# Mutating a nanobody against a PqqD family protein

The target is a PqqD family protein from Leptolyngbya.

Target sequence: MLKHPQITLTDSLLNQQKYQIADDVLYRQVDTEAILLSISGGAYYSLNETSIYIWDALKNQQPLASAVDRILDEYDVERTQVLTDLQQVLQDLSAYGLISPVNLE

Starting nanobody, numbered sequentially rather than by an antibody scheme: QVQLVESGGGLVQPGGSLRLSCAASGSIVSLYDHGWYRQAPGKQRELVAHITSGGITFYADSVKGRFTISRDNAKNTVYLQMNSLKPEDTAVYYCNEREAIPVLPNIHKLLPPRSWGQGTQVTVSS

Predicted starting complex, target first:
Amino acid sequence: MLKHPQITLTDSLLNQQKYQIADDVLYRQVDTEAILLSISGGAYYSLNETSIYIWDALKNQQPLASAVDRILDEYDVERTQVLTDLQQVLQDLSAYGLISPVNLE
Amino acid sequence: QVQLVESGGGLVQPGGSLRLSCAASGSIVSLYDHGWYRQAPGKQRELVAHITSGGITFYADSVKGRFTISRDNAKNTVYLQMNSLKPEDTAVYYCNEREAIPVLPNIHKLLPPRSWGQGTQVTVSS
Repeated sequence: MLKHPQITLTDSLLNQQKYQIADDVLYRQVDTEAILLSISGGAYYSLNETSIYIWDALKNQQPLASAVDRILDEYDVERTQVLTDLQQVLQDLSAYGLISPVNLE
Repeated sequence: QVQLVESGGGLVQPGGSLRLSCAASGSIVSLYDHGWYRQAPGKQRELVAHITSGGITFYADSVKGRFTISRDNAKNTVYLQMNSLKPEDTAVYYCNEREAIPVLPNIHKLLPPRSWGQGTQVTVSS
């Protein structure tokens, strides 16, 4: 499942890169997880507890670095693991039409 | 062939309530996703509510807190309970049925609708 080459997120790109959420994405939280529905994208996507921080940053147009910092502050995990997970979440959300990069043509 | 038949529309005053029914034949409603959509004259059809086969519900912001989608498996029927109705809710309401297939553990793909109902008119006016 590795793409060649993948979009790689560095710390500097976390502050620069923007994404927009598709217009018709609906959100439902169930316990500590959430589900995103896009009718136009023809998919729904489950977010785990930490991925919700990523979604909150996208929704509020905050730098993704802020989501990374919140995860590191609240969980005992390595920064490199959080960046790897963030990259996978962004790739999946984009692949299924839930987000798209801004200024990346 | 899957057939969906809506009923329960009508004329109601602002603040009133209606319950729409979507009776299915040719499918088992608990195995599929269902949605309620509405279309006002001159406007695009828009999603109102969605229920997954697993029972997870979603609502458009304009109806959240006022409308409830539900399913009665024994009657093979999907419902839309509409409370606190406003003139802006005036539209023809349609239900549909979709198959959702898992493509990854955290991702389901929604296939195009298997069927649409004929529609039922809801009119909210004083």

Nothing here is measured: the structures and outcomes are all computed predictions.

## Trial 1: tryptophan in place of His108

The binder's His108, in CDR3, lies against target Tyr44, and their backbones share a hydrogen bond. Basically, tryptophan here pushes predicted binding nowhere, so the starting design remains the reference.

Trp108 keeps both contacts, and binder Tyr37 now meets target Ile39. The backbone bond needs no particular side chain, and the larger ring apparently adds little.

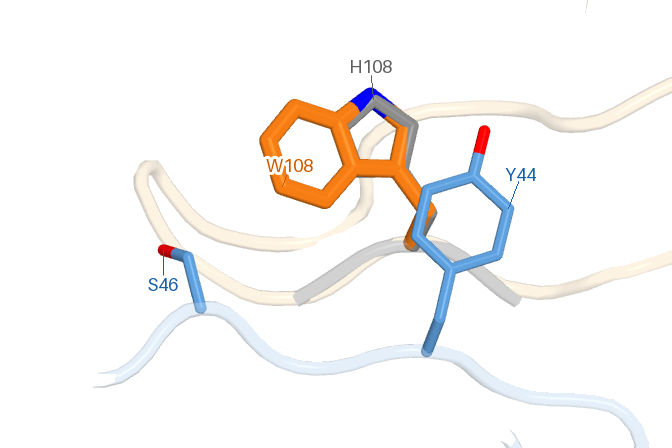
Tryptophan in place of His108 by target Tyr44 and Ser46, with the old side chain gray, the new one orange and target residues blue. Throughout, dashed lines are the polar contacts of just the one model drawn; some don't hold up in repeat predictions, and the text doesn't count them.

## Trial 2: proline in place of Leu104, glycine in place of Asn106, tyrosine in place of His108

Within CDR3, Leu104 has no stable contact, Asn106 hydrogen-bonds to target Tyr45 and the Ser46 backbone, and His108 pairs with target Tyr44. Upon these mutations, the complex is predicted to form far less readily.

Pro104 finds no partner, and Tyr108 behaves like histidine. Gly106 keeps only the backbone bond, while binder Val103 leaves target Tyr96 and binder Ile107 leaves target Asp92. A new hydrogen bond from binder Asp33 to target Tyr44 does not compensate. The loop may be less well seated, though no single mutation can be blamed.

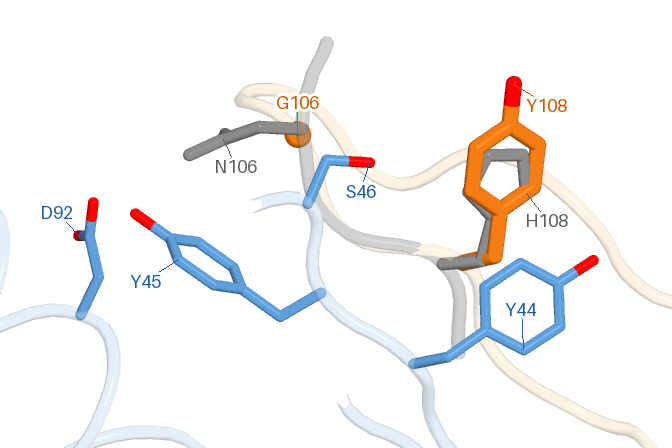
Glycine in place of Asn106 and tyrosine in place of His108, with target Tyr44, Tyr45 and Ser46.

## Trial 3: leucine in place of Thr52

Thr52, in CDR2, rests against target Tyr44. Annotation for the binder: leucine makes it bind the target better in the prediction, and this becomes the reference.

Leu52 has the same partner. A longer, nonpolar side chain probably covers the aromatic ring better than threonine does.

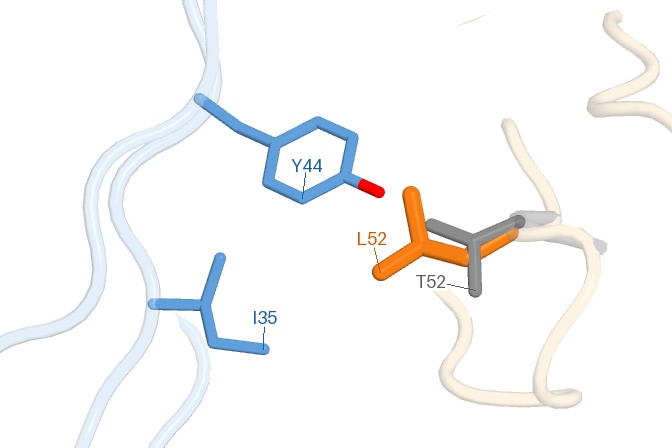
Leucine in place of Thr52, with target Ile35 and Tyr44.

## Trial 4: glycine in place of Ala100, glutamate in place of Asn106, tyrosine in place of Leu110

In CDR3, Ala100 touches target Tyr44, Asn106 holds target Tyr45 and Ser46, and Leu110 covers target Gly42 and Tyr44. Basically, this set pushes predicted binding steeply downward.

No reliable binding arrangement emerges, so new contacts cannot be read. Lost packing, added charge or crowding by tyrosine could each contribute.

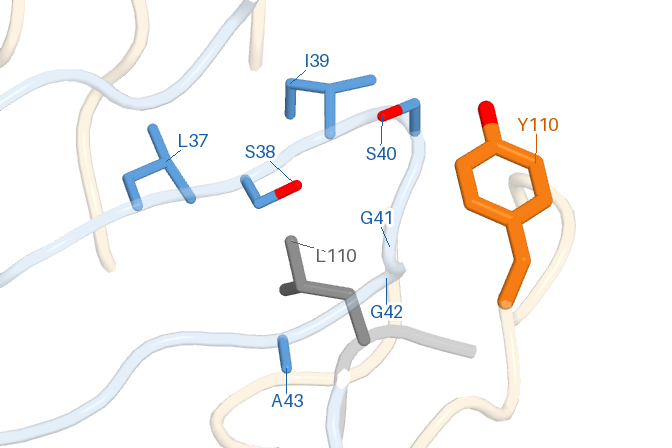
Tyrosine in place of Leu110, overlaid on the reference pose near target Ile39, Gly42 and Ala43.

## Trial 5: serine in place of Gly54, glycine in place of Leu104, tryptophan in place of His108

Gly54 in CDR2 has no lasting contact, Leu104 grazes target Asp92 and Tyr96, and His108 sits on target Tyr44. Upon these mutations, the modelled complex forms more readily, and all three enter the reference.

Ser54 and Gly104 make no stable contacts, while Trp108 spans target Tyr44 and Ser46. Binder Asn106 gains packing on target Ser46 but loses its hydrogen bond to Tyr45. Since tryptophan alone is neutral in trial 1, the gain may come from the other mutations or the combination.

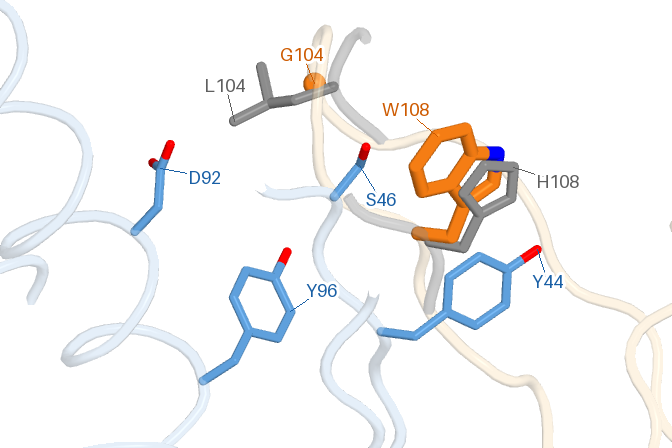
Tryptophan in place of His108 and glycine in place of Leu104, with target Tyr44, Ser46, Asp92 and Tyr96.

## Trial 6: proline in place of Asn106

Asn106 now lies against target Tyr45 and Ser46. Annotation for the binder: proline is predicted to make it bind worse.

Pro106 preserves those contacts and the backbone bond, but binder Val103 loses target Tyr96 and binder Trp108 loses target Ser46. Proline's rigid ring may displace its neighbours.

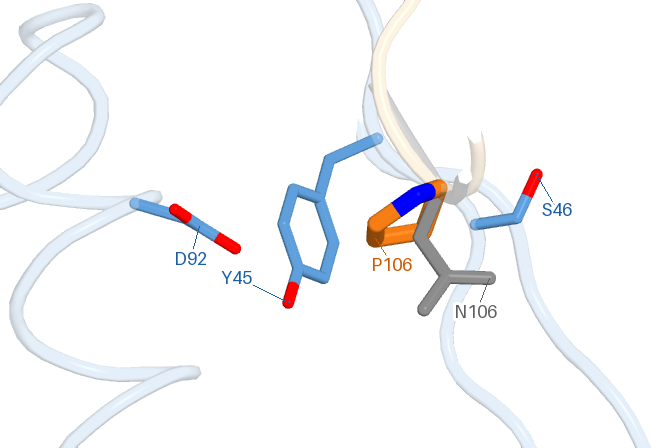
Proline in place of Asn106, with target Tyr45, Ser46 and Asp92.

## Trial 7: leucine in place of Tyr59

Tyr59, in CDR2, only brushes target Leu26. Basically, leucine leaves predicted binding about where it is, and the reference stands.

Leu59 is equally peripheral, which suggests the ring contributes little.

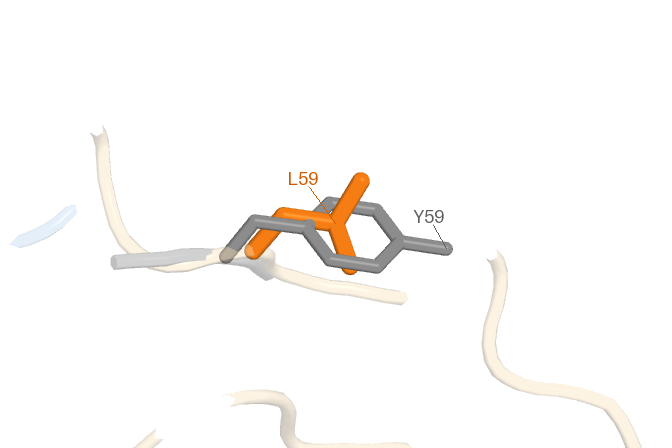
Leucine in place of Tyr59, with no target residue close enough to draw.

## Trial 8: threonine in place of Ile28

Ile28, in CDR1, has no regular partner on the target. Upon mutation to threonine, the complex is expected to form about as readily, and isoleucine stays.

Thr28 also lies outside the interface, probably explaining why its polarity matters little.

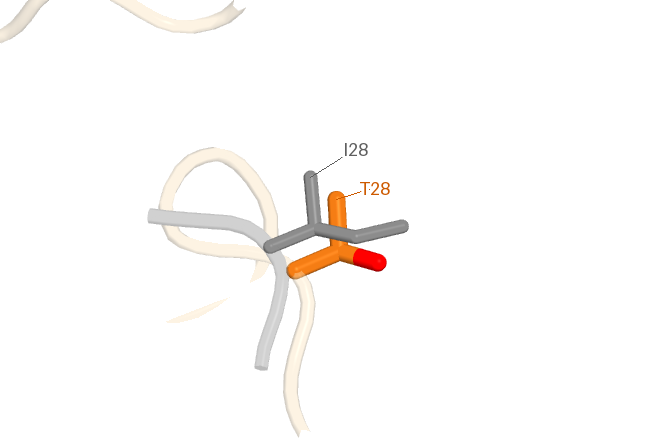
Threonine in place of Ile28, with no target residue within drawing range.

## Trial 9: threonine in place of Asp33, arginine in place of Asn106, glutamate in place of Lys109

Asp33 in CDR1 skims target Tyr44. In CDR3, Asn106 contacts target Tyr45 and Ser46, and Lys109 grazes target Gly42 and Ala43. Annotation for the binder: this trio improves its predicted binding and joins the reference.

Arg106 keeps the old contacts and adds a salt bridge to target Glu33, packing against Asn48 and more hydrogen bonds to Ser46. Glu109 lies against target Tyr96 and hydrogen-bonds to it, while Thr33 has no stable contact. Arginine's reach and positive charge plausibly suit this polar patch, but the trial cannot divide the credit.

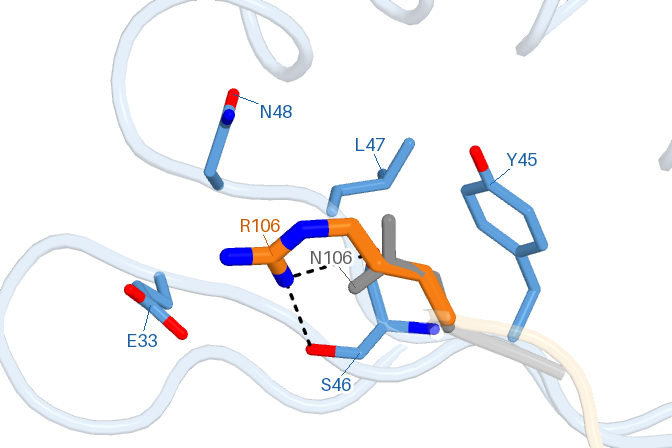
Arginine in place of Asn106, with target Glu33, Tyr45, Ser46 and Asn48.

## Trial 10: methionine in place of Ile56, arginine in place of Tyr59, lysine in place of Arg106

Ile56 in CDR2 touches target Arg28 and Val30, Tyr59 brushes target Leu26, and Arg106 bridges to target Glu33. Basically, these mutations push predicted binding downward.

Met56 adds target Ile35 and Arg59 stays marginal. Lys106 retains only target Tyr45 and the backbone pairing with Ser46. Its lost contacts suggest that charge alone cannot replace arginine's forked hydrogen-bonding group, although the other mutations may matter.

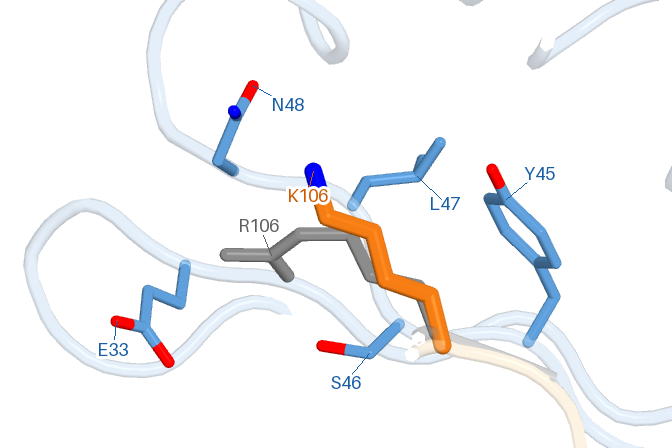
Lysine in place of Arg106, with target Glu33, Tyr45, Ser46 and Asn48.

## Trial 11: isoleucine in place of Leu52, tryptophan in place of Phe58, leucine in place of Arg106

Leu52 covers target Tyr44, and Arg106 holds the polar patch. Phe58, in CDR2, nestles among target Leu26, Tyr27, Arg28, Ile35 and Leu37. Upon these mutations, the modelled complex forms much less readily.

Ile52 and Trp58 keep their partners, and Trp58 adds a hydrogen bond to the backbone of target Ile35. Leu106 loses the salt bridge and extra hydrogen bonds, and binder Trp108 slips off target Ser46. Those losses are a likely cost, possibly alongside a poorer CDR2 fit.

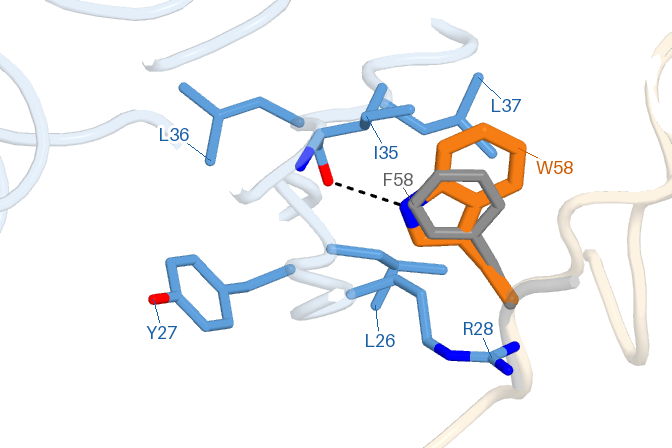
Tryptophan in place of Phe58, with target Leu26, Arg28, Ile35 and Leu37.

## Trial 12: aspartate in place of Leu52, tyrosine in place of Phe58, asparagine in place of Tyr59

Leu52 meets target Tyr44, Phe58 fills its largely hydrophobic patch, and Tyr59 skims target Leu26. Annotation for the binder: these mutations are expected to make it bind worse.

Asp52 still touches target Tyr44, now joined by binder Thr33, His50 and Tyr58, while Asn59 stays peripheral. Tyr58 gives up target Tyr27 and Ile35. Placing a charge and a hydroxyl against nonpolar surfaces may outweigh the added contacts.

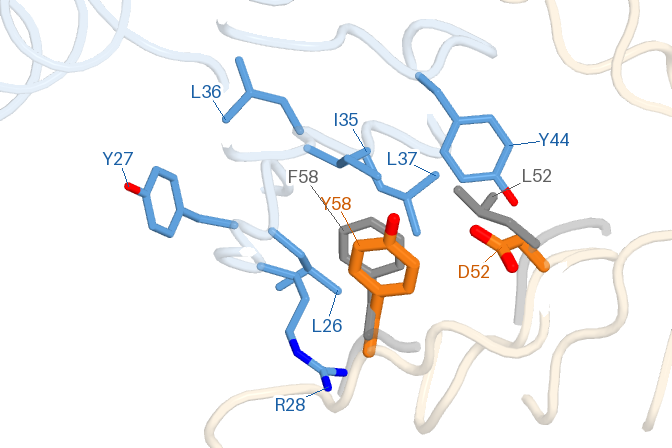
Tyrosine in place of Phe58 and aspartate in place of Leu52, with target Tyr27, Ile35 and Tyr44.

## Trial 13: arginine in place of Ile56, tyrosine in place of Phe58, tryptophan in place of Tyr59

Ile56 and Phe58 both lean on target Arg28, with Tyr59 just reaching target Leu26. Basically, the combination pushes predicted binding far downward.

Arg56 trades target Arg28 for Ile35, Tyr58 again loses target Tyr27, and Trp59 reaches target Arg28. Repulsion between the arginines and a poorly accommodated hydroxyl are both possible causes.

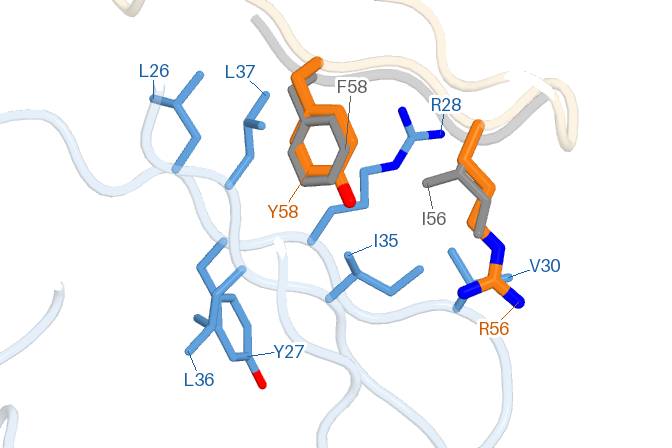
Tyrosine in place of Phe58 and arginine in place of Ile56, with target Tyr27, Arg28, Val30 and Ile35.

## Trial 14: methionine in place of Arg98

Arg98, in CDR3, makes glancing contact with target Ile39 and Gly42. Upon this mutation, the complex is predicted to form about as readily, so the reference keeps arginine.

Met98 only grazes target Ile39, and the charge seems dispensable here.

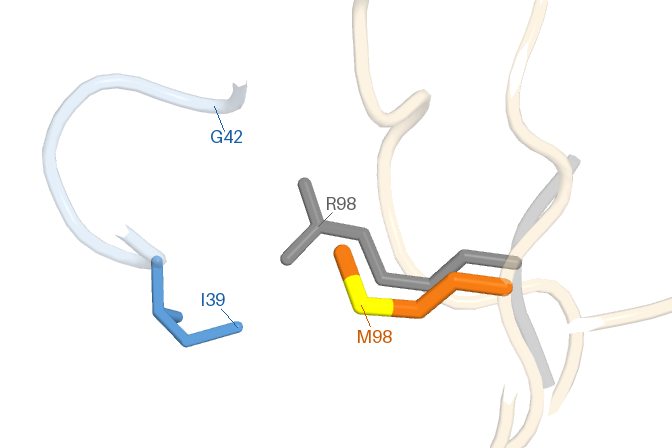
Methionine in place of Arg98, with target Ile39 and Gly42.

## Trial 15: threonine in place of Ile107, aspartate in place of Trp108, phenylalanine in place of Leu110

In CDR3, Ile107 sits against target Tyr45, Asp92 and Tyr96, while Trp108 and Leu110 pair with the target backbone at Tyr44 and Gly42. Annotation for the binder: this set makes its predicted binding far worse.

The binder can no longer be placed with confidence. Two polar replacements and a bulkier ring may undermine the packing that supports the backbone pairing.

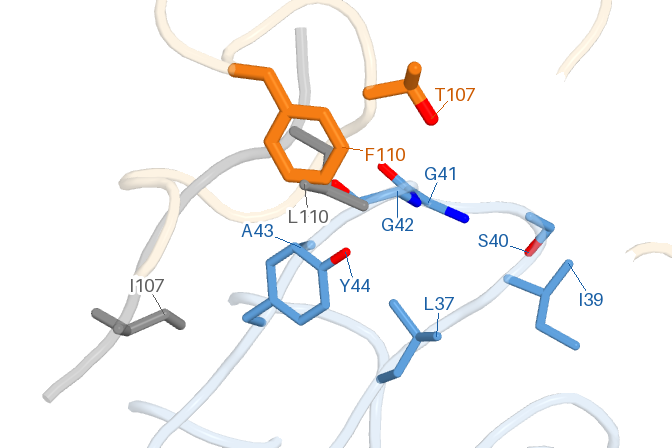
Phenylalanine in place of Leu110 and threonine in place of Ile107, with target Leu37, Gly42 and Tyr44.

## Trial 16: threonine in place of Leu52, leucine in place of Phe58, glycine in place of Arg106

These binder residues engage target Tyr44, the hydrophobic patch and the polar patch, respectively. Basically, shrinking all three pushes predicted binding sharply downward.

Thr52 and Leu58 keep their partners, but Gly106 offers only backbone bonds to target Ser46. Binder Ile56 and Trp108 lose target Arg28 and Ser46, respectively, and Glu109 loses its hydrogen bond to target Tyr96. Undoing trial 3 and removing arginine's network probably both hurt.

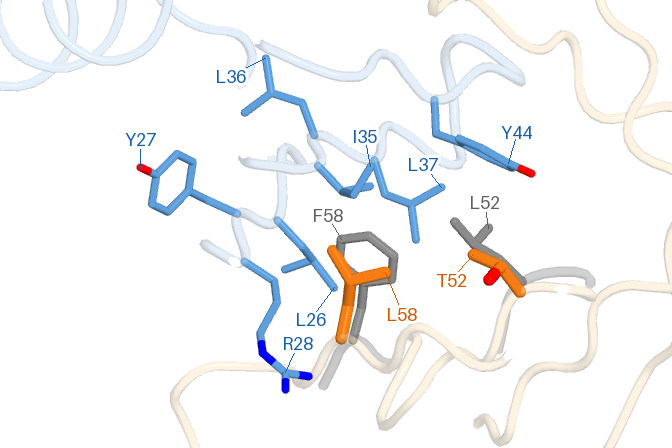
Leucine in place of Phe58 and threonine in place of Leu52, with target Leu26, Ile35, Leu37 and Tyr44.

## Trial 17: leucine in place of Trp108

Trp108 lies across target Tyr44 and Ser46. Upon this single mutation, the modelled complex forms far less readily.

The docking is too uncertain to assign contacts. Since histidine and tryptophan perform alike in trial 1, the position may need a flat ring more than hydrophobicity.

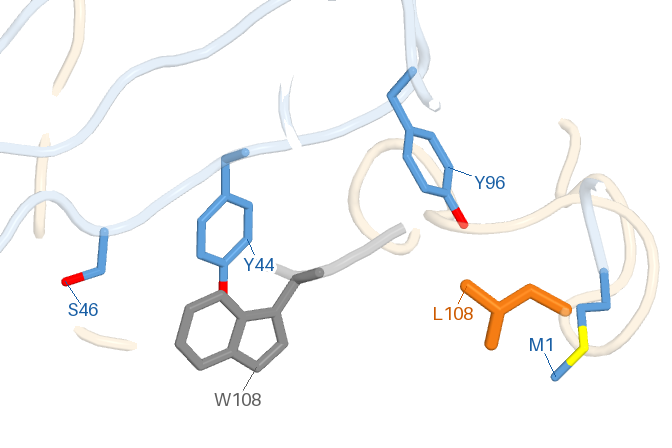
Leucine in place of Trp108, overlaid on the reference pose with target Tyr44, Ser46 and Tyr96.

## Trial 18: tyrosine in place of Leu52

Leu52 rests on target Tyr44. Annotation for the binder: tyrosine makes it bind worse in the prediction.

Tyr52 keeps that contact, and binder Thr33 and His50 also meet target Tyr44, His50 with a hydrogen bond. The contacts alone don't explain the decline, though the same pattern in trial 12 hints at an unfavorable rearrangement.

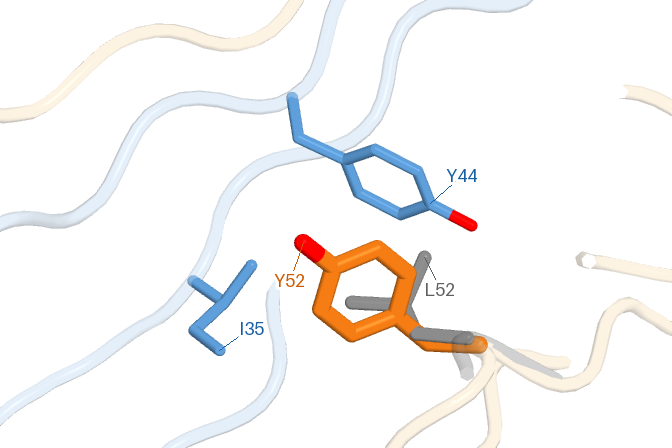
Tyrosine in place of Leu52, with target Ile35 and Tyr44.

## The best design and what this target wants

The best design is the reference from trial 9, predicted to bind far better than the start, with a confidently modelled interface. Its new residues are Thr33, Leu52, Ser54, Gly104, Arg106, Trp108 and Glu109.

Final sequence: QVQLVESGGGLVQPGGSLRLSCAASGSIVSLYTHGWYRQAPGKQRELVAHILSSGITFYADSVKGRFTISRDNAKNTVYLQMNSLKPEDTAVYYCNEREAIPVGPRIWELLPPRSWGQGTQVTVSS

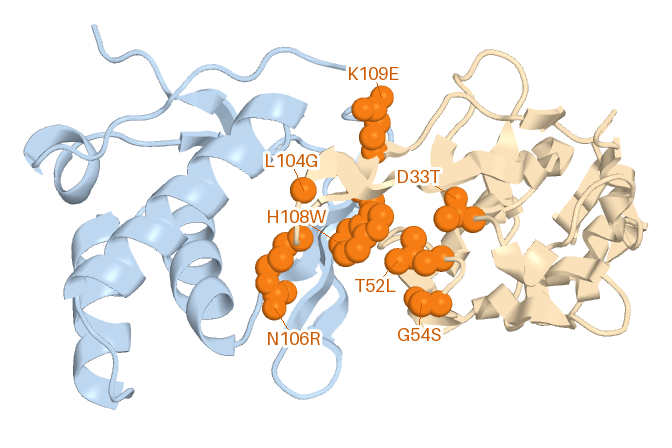
The final complex, with the target pale blue, the binder pale orange and side chains that differ from the start as orange spheres.

The predictions favor a CDR3 whose positions 106, 108 and 110 pair with the target backbone at Ser46, Tyr44 and Gly42. Single mutations support an aromatic ring at binder position 108 and a medium, nonpolar leucine at 52, both against target Tyr44.

Evidence from combined mutations is less direct. It favors binder Arg106 reaching target Glu33, Glu109 bonding to target Tyr96, and Phe58 in the patch around target Ile35 and Leu37, with aliphatic side chains retained at binder positions 56, 107 and 110.

Binder positions 28, 59 and 98 tolerate the single mutations tried. The predictions argue against proline at 106, leucine at 108 and tyrosine at 52, and more tentatively against charge at 52 or 56, tyrosine at 58 and shorter replacements for Arg106.